Interviewer: The target is beta-lactamase, possibly one domain of it: MKKNKFRKGNEIMSKLCKANVYKACRNVSISYENGFGVKQDYFKAKELYEKACKGNDYVACFNLGIIYKYGQGIKQDYQKTNEFYKKACDGGHNTACFYYNAQEVK

The starting minibinder is: MKKSKEEREDLRFAALLMAAIDLVQAVKSAIALMKAKKKKKGDDGDEEEEEARIMKKAMKKIVKAYGITSEEELDELEDLFEELFN

Modelled complex:
């Protein structure tokens, strides 16, 4: 069973995130979003995606937009959805460009 | 010495875990996008073949990005991916 390894791996990634390794921030966020070795927590995932997105991890920006689109553990906000999709798209994230160009709310 | 070896093992596992997490995200995102495009067009082409193509492409990209060259690490990555992809 690999659950103890996942928890330890997340602890190491959290230390790297505190040291501004933004890829690690994104990966810890994904772990919280999906419950990989941690209890699922969309609000914690959002906080860490925000840090990664500020560090120009455009995958994190896209995922943050998804969280706001569906109101996962926070209040739904289509304006923030579009802001984060645009930032991810401008950074070369093609899926974000697809959703930004198909936006439902202005 | 014992602490140093344990630290290197922990860091190696964390890197493989990061690669596996990135792979899961990339595959799920690309499959979702492919299905959204097919639903919009009403196309019901062979999704299984396209999903296999997406998986192979994502694996190649992640393996290259993380510098995974040993067969042992590749096997471990695949095991982690299968555990997480459910």
């Amino acid at each position: 069973m690999k659950k103890n390894k996942f928890r330890k791996g997340n602890e190491i990634m959290s230390k790297l995130c505190k040291a501004n390794v933004y890829k690690a921030c994104r990966n810890v966020s994904i772990s919280y979003e999906n419950g990989f070795g941690v209890k699922q927590d969309y609000f914690k995932a959002k906080e860490l995606y925000e840090k990664a997105c500020k560090g120009n991890d455009y995958v994190a920006c896209f995922n943050l937009g998804i969280i706001y689109k569906y109101g996962q553990g926070i209040k739904q906000d289509y304006q923030k959805t579009n802001e984060f999709y645009k930032k991810a798209c401008d950074g070369g994230h093609n899926t974000a460009c697809f959703y930004y160009n198909a936006q439902e709310v202005k | 010495m014992k602490k140093s070896k344990e630290e290197r093992e922990d860091l190696r596992f964390a890197a493989l875990l990061m690669a596996a997490i990135d792979l899961v995200q990339a595959v799920k995102s690309a499959i979702a996008l492919m299905k959204a495009k097919k639903k919009k067009k009403g196309d019901d082409g062979d999704e299984e073949e396209e999903e296999a193509r997406i998986m192979k492409k994502a694996m190649k990209k992640i393996v290259k990005a993380y510098g995974i060259t040993s067969e042992e690490e590749l096997d471990e990555l695949e095991d982690l991916f299968e555990e997480l992809f459910n």

Structures and outcomes alike are computed predictions, not measurements.

The first trial changes binder Asp22 to Glu in helix 1, where it forms a salt bridge with target Arg26. Is that neutral?

Designer: No, it's predicted to be detrimental, and no reliable binding arrangement emerges. The charge is conserved, so the extra length may misplace it.

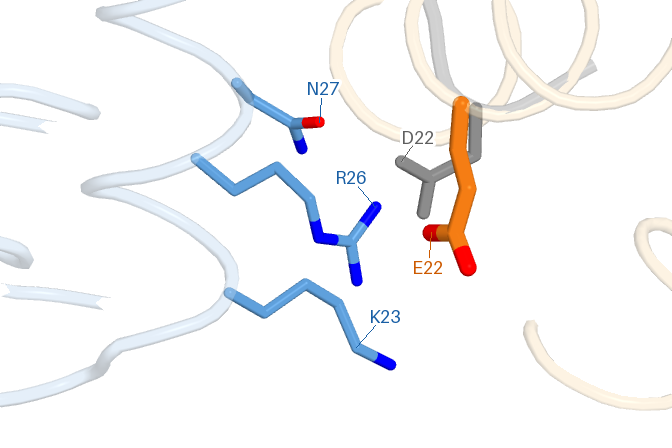
Binder Asp22 (gray) to Glu (orange), with target Lys23, Arg26 and Asn27 (blue). Here and below, any dashes link polar atoms that lie close in one sampled model; some don't hold up in repeat predictions, and the text doesn't count them.

Interviewer: In the same helix, Met18 nestles against target Met13, Lys23, Ala24 and Asn27. Sort Met18 to Glu: stronger binder, weaker binder or no change.

Designer: A much weaker predicted binder, with no convincing placement on the target. Burying a charge in this partly hydrophobic pocket is probably costly.

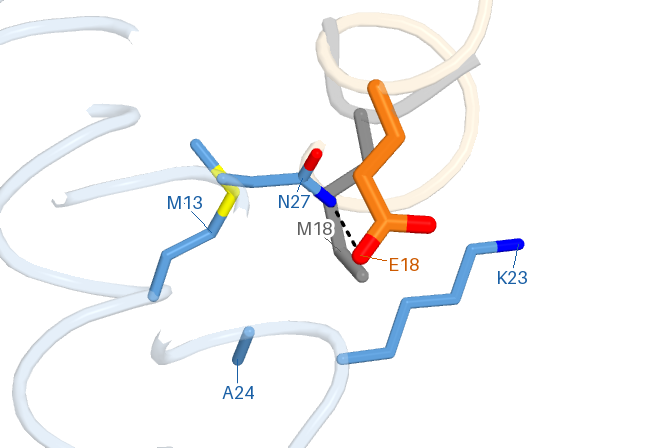
Met18 to Glu, with target Met13, Lys23, Ala24 and Asn27.

Interviewer: Binder Leu17 touches target Phe6, Gly9 and Met13. What does Leu17 to Ile do to affinity, together with Asp22 to Ile at the salt bridge?

Designer: It reduces predicted affinity, leaving the docking uncertain. Isoleucine cannot pair with target Arg26, and its branching may fit poorly at position 17, but neither replacement is isolated.

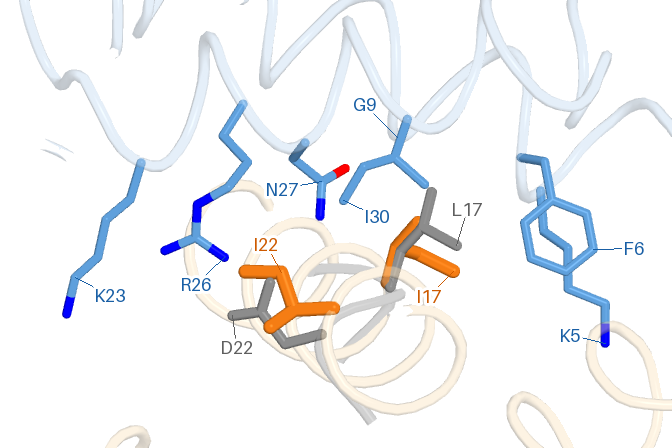
Leu17 to Ile and Asp22 to Ile, with target Phe6, Gly9 and Arg26.

Interviewer: Binder Phe13 rests on target Lys5 and Phe6. After Phe13 to Tyr plus Met18 to Glu, does binding go down?

Designer: Yes, predicted binding drops sharply, and the new contacts are unclear. Glu18 does comparable damage alone, so it could account for this.

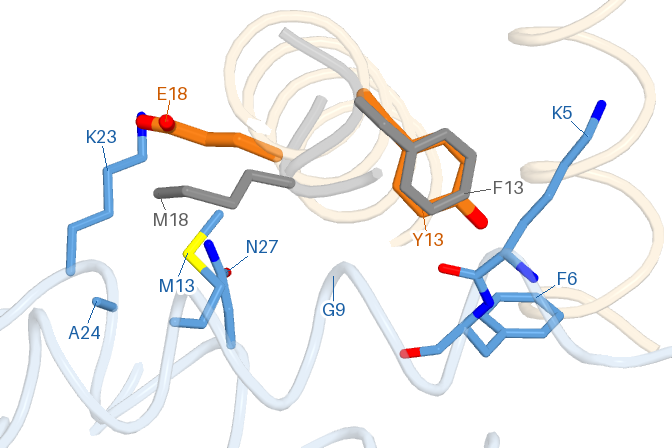
Phe13 to Tyr and Met18 to Glu, with target Lys5, Phe6, Met13 and Ala24.

Interviewer: Tell me whether Phe13 to Tyr alone affects binding.

Designer: It seems to: modelled binding weakens. There is no trustworthy complex to inspect, but the added hydroxyl may be unwelcome near target Phe6. The starting design remains the parent sequence.

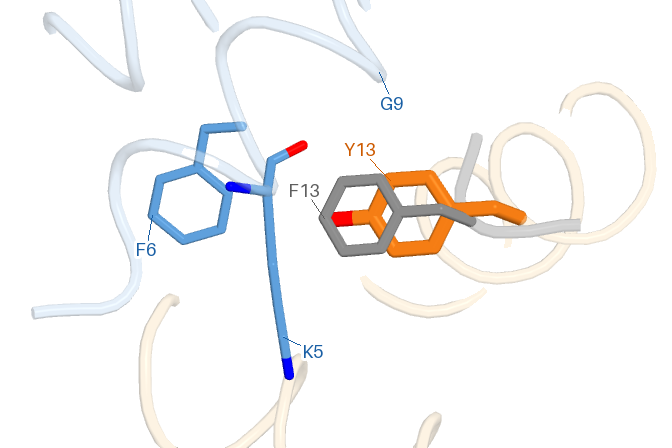
Phe13 to Tyr, with target Lys5, Phe6 and Gly9.

Interviewer: Farther along helix 1, Ser29 only grazes target Phe62 and Thr95. Should I expect Ser29 to Gln to leave binding intact or change it?

Designer: Expect a change for the better. Gln29 lies against target Phe62 and hydrogen-bonds to Asn63, apparently spanning a gap serine cannot. Binder Val24 also meets target Phe36, and binder Lys28 bonds to target Asn34. This becomes the parent sequence.

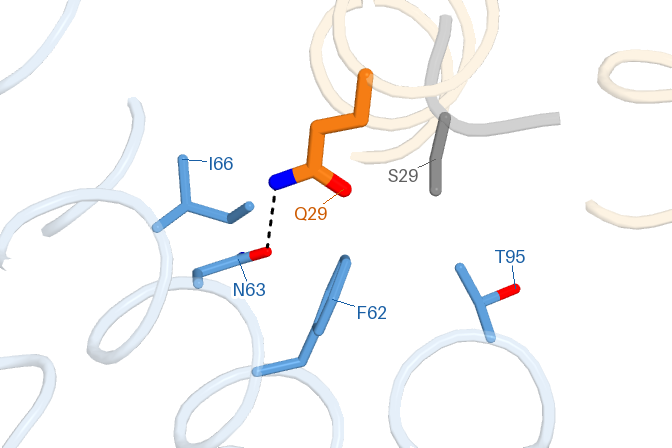
Ser29 to Gln, with target Phe62, Asn63 and Thr95.

Interviewer: Binder Gln25 now touches target Ile30 and hydrogen-bonds to Glu33 and Tyr49. Binder Leu84, in helix 3, contacts target Phe6 and Phe36. Is Gln25 to Leu with Leu84 to Tyr neutral?

Designer: No, it's computed to be detrimental. Leu25 meets target Arg26, Ile30 and Val59, and Tyr84 keeps both partners. However, the binder shifts: its Asp10 loses a salt bridge to target Lys8, and its Phe13 leaves target Lys5 and Phe6 for Ile12. That shift and the missing hydrogen bonds may both contribute.

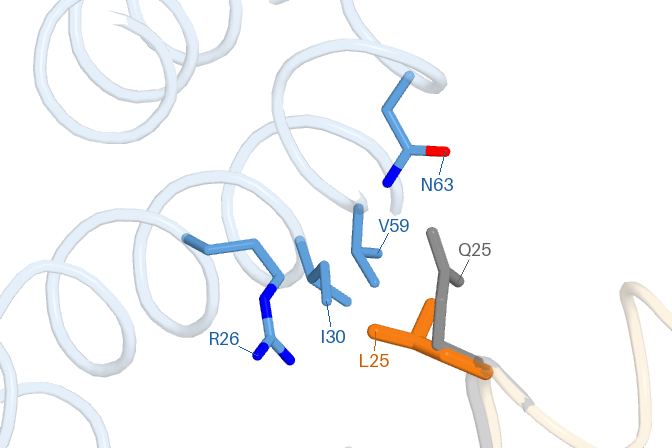
Gln25 to Leu, with the old binder overlaid on the new pose, beside target Arg26, Ile30 and Val59.

Interviewer: Binder Lys37, late in helix 1, leans on target Phe98. Is Lys37 to Ile plus Gln25 to Asn stronger, weaker or unchanged?

Designer: Much stronger in the prediction, and both enter the parent sequence. Asn25 keeps target Ile30 and bonds to Asn63, while Ile37 stays on target Phe98. Binder Leu33 gains target Thr95, though binder Lys28 loses its hydrogen bond. The shorter amide may fit better, and isoleucine may suit the aromatic ring, but the credit cannot be divided.

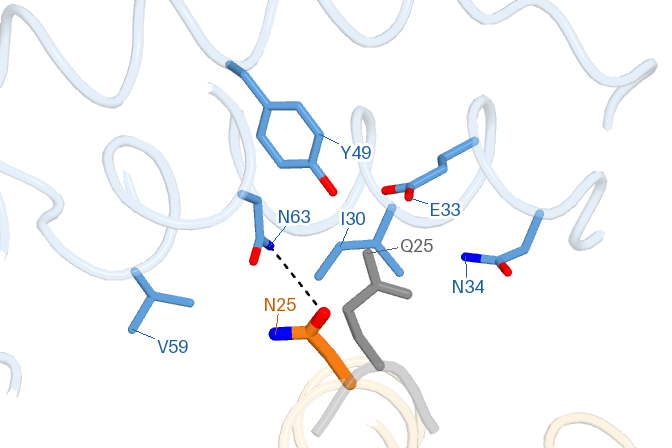
Gln25 to Asn, with target Ile30, Glu33, Tyr49 and Asn63.

Interviewer: Binder Glu9 brushes target Lys5, and binder Tyr66, in helix 2, lies against target Lys23. What do Glu9 to Trp and Tyr66 to Ile do to affinity?

Designer: They greatly reduce predicted affinity, and the binder's placement becomes unreliable. Possible causes are swapping an acid for a bulky ring near one lysine and removing an aromatic face from the other.

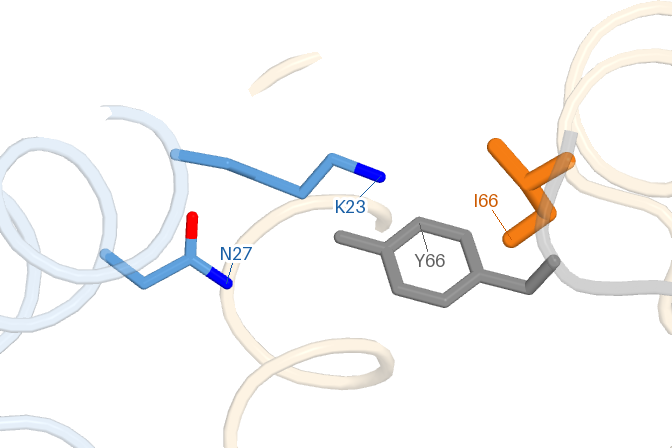
Tyr66 to Ile, overlaid on the earlier design's pose, with target Lys23 and Asn27.

Interviewer: Binder Glu6 forms a salt bridge with target Lys8, and binder Asn25 bonds to target Asn63. After Glu6 to Arg and Asn25 to Ser, does binding go down?

Designer: Yes, computed binding falls. Arg6 puts a positive charge beside target Lys8, while Ser25 keeps target Ile30 but loses the hydrogen bond. Repulsion and insufficient reach could each matter.

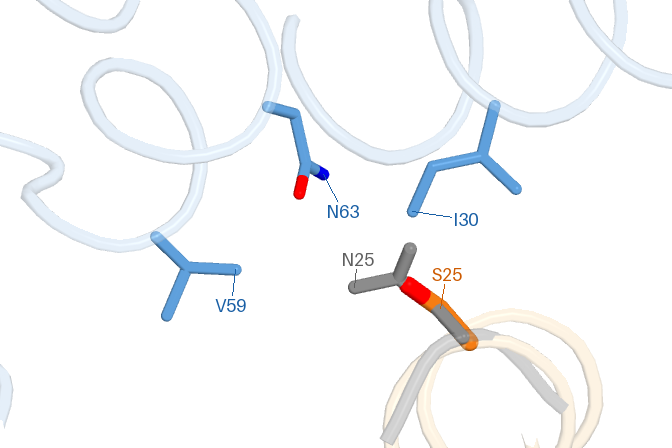
Asn25 to Ser, with target Ile30, Val59 and Asn63.

Interviewer: Binder Glu83, in helix 3, touches target Phe6. Tell me whether Glu83 to Asn with Asn25 to His affects binding.

Designer: It seems to: predicted binding weakens greatly. His25 retains target Ile30 and the Asn63 bond, while Asn83 has no lasting contact. A crowded ring or lost packing on target Phe6 might hurt, but the contacts don't fully explain so large a drop.

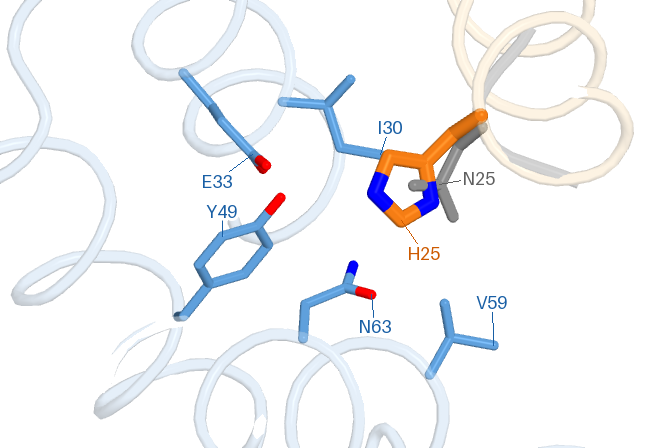
Asn25 to His, with target Ile30, Tyr49 and Asn63.

Interviewer: In binder helix 1, Lys28 and Ala36 scarcely reach target Asn34 and Tyr99, respectively. Should Lys28 to Arg with Ala36 to Asp leave binding intact or change it?

Designer: Change it for the better, according to the prediction. Arg28 hydrogen-bonds to target Asn34, and Asp36 both hydrogen-bonds to and rests against target Tyr99. Either new bond could explain the gain. Both replacements join the parent sequence.

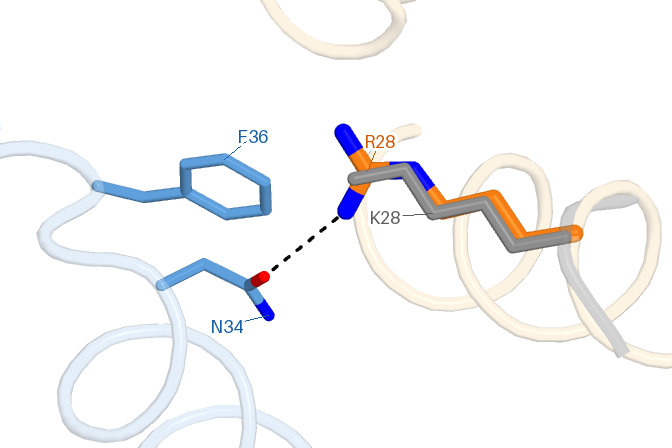
Lys28 to Arg, with target Asn34 and Phe36.

Interviewer: Binder Ala58, in helix 2, has no stable target contact, while Glu83 now pairs with target Lys2 besides touching Phe6. Is Ala58 to Ser with Glu83 to Val neutral?

Designer: Yes, roughly neutral as modelled, so the parent sequence stays. Ser58 remains off the interface, and Val83 keeps target Phe6, suggesting the lost salt bridge is dispensable.

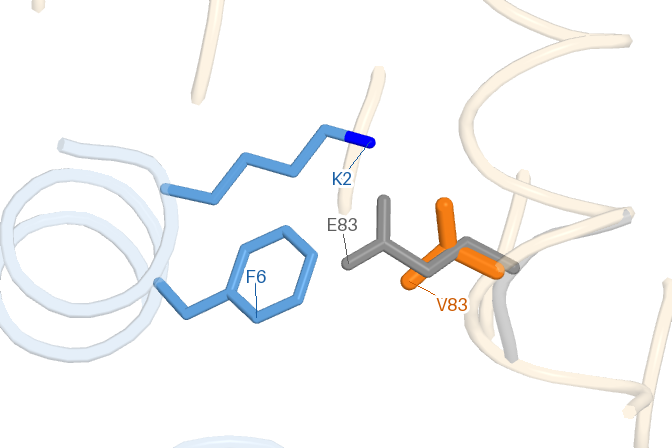
Glu83 to Val, with target Lys2 and Phe6.

Interviewer: Binder Glu6 still pairs with target Lys8, and binder Leu84 touches target Phe6 and Phe36. Sort Glu6 to Asp plus Leu84 to Ser: stronger, weaker or unchanged.

Designer: Far weaker predicted binding. Asp6 loses the salt bridge, Ser84 keeps only target Phe36, and binder Phe13 also loses target Phe6. Both new side chains seem too short, though their separate costs are unknown.

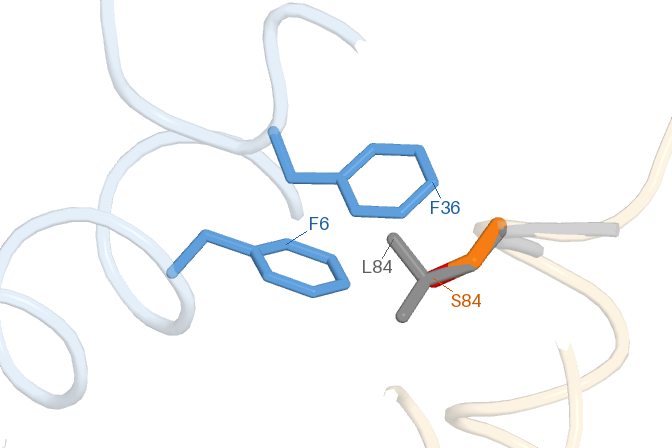
Leu84 to Ser, with target Phe6 and Phe36.

Interviewer: Binder Leu33 sits among target Thr95, Phe98 and Tyr99. What does Leu33 to Trp do to affinity, alongside Phe13 to Asp beside target Lys5 and Phe6?

Designer: The pair lowers modelled affinity, despite new polar contacts elsewhere. Asp13 keeps only target Lys5, and Trp33 loses target Tyr99. Poorer packing against the target's aromatic rings is a plausible cause.

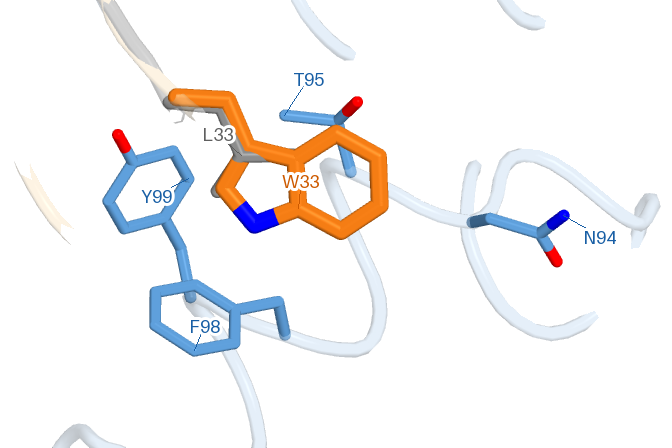
Leu33 to Trp, with target Thr95, Phe98 and Tyr99.

Interviewer: Binder Gln29 engages target Phe62 and Asn63, and binder Glu83 engages target Lys2 and Phe6. After Gln29 to Leu and Glu83 to Met, does binding go down?

Designer: Yes, it's predicted to. Leu29 keeps target Phe62 without the Asn63 bond, and Met83 touches only target Lys2. The missing hydrogen bond or the lost ring contact could be responsible.

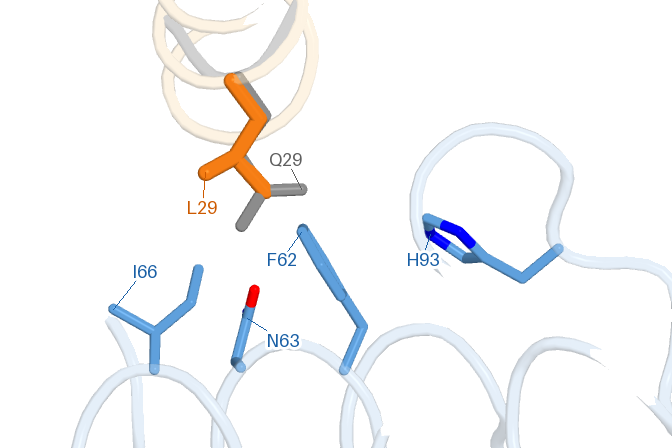
Gln29 to Leu, with target Phe62, Asn63 and Ile66.

Interviewer: Which design comes out best?

Designer: The one carrying Gln25 to Asn, Lys28 to Arg, Ser29 to Gln, Ala36 to Asp and Lys37 to Ile, predicted to bind far better than the start: MKKSKEEREDLRFAALLMAAIDLVNAVRQAIALMKDIKKKKGDDGDEEEEEARIMKKAMKKIVKAYGITSEEELDELEDLFEELFN

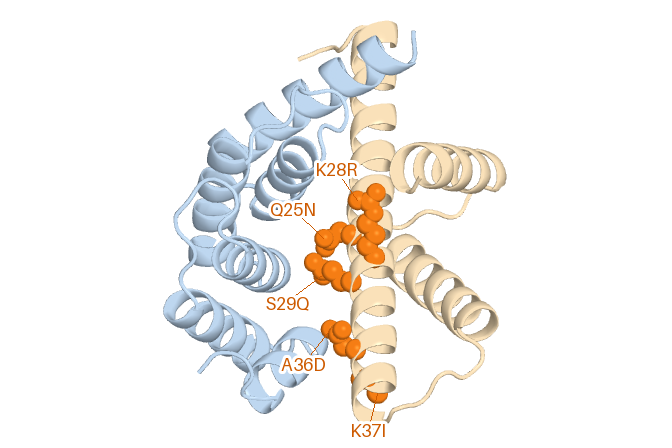
The final complex, with the target pale blue, the binder pale orange and the replaced side chains as orange spheres.

Interviewer: What does this target want from a binder?

Designer: The predictions favor a long helix combining hydrophobic packing with polar groups of suitable reach. Binder Phe13 and Leu17, joined by Leu80, Leu84 and position 83 from helix 3, surround target Phe6, while binder Met18 lies against target Met13. Glu6 and Asp22 on the binder supply acids for target Lys8 and Arg26.

Farther along, they favor amides at binder positions 25 and 29 for target Asn63, Arg28 for target Asn34, Asp36 for target Tyr99, and aliphatic Leu33 and Ile37 for target Phe98, although much of that evidence comes from paired replacements. They disfavor an acid at 18, added polarity at 13, resizing or removing the acids at 6 and 22, and giving up packing on target Phe6 or hydrogen bonds to target Asn63.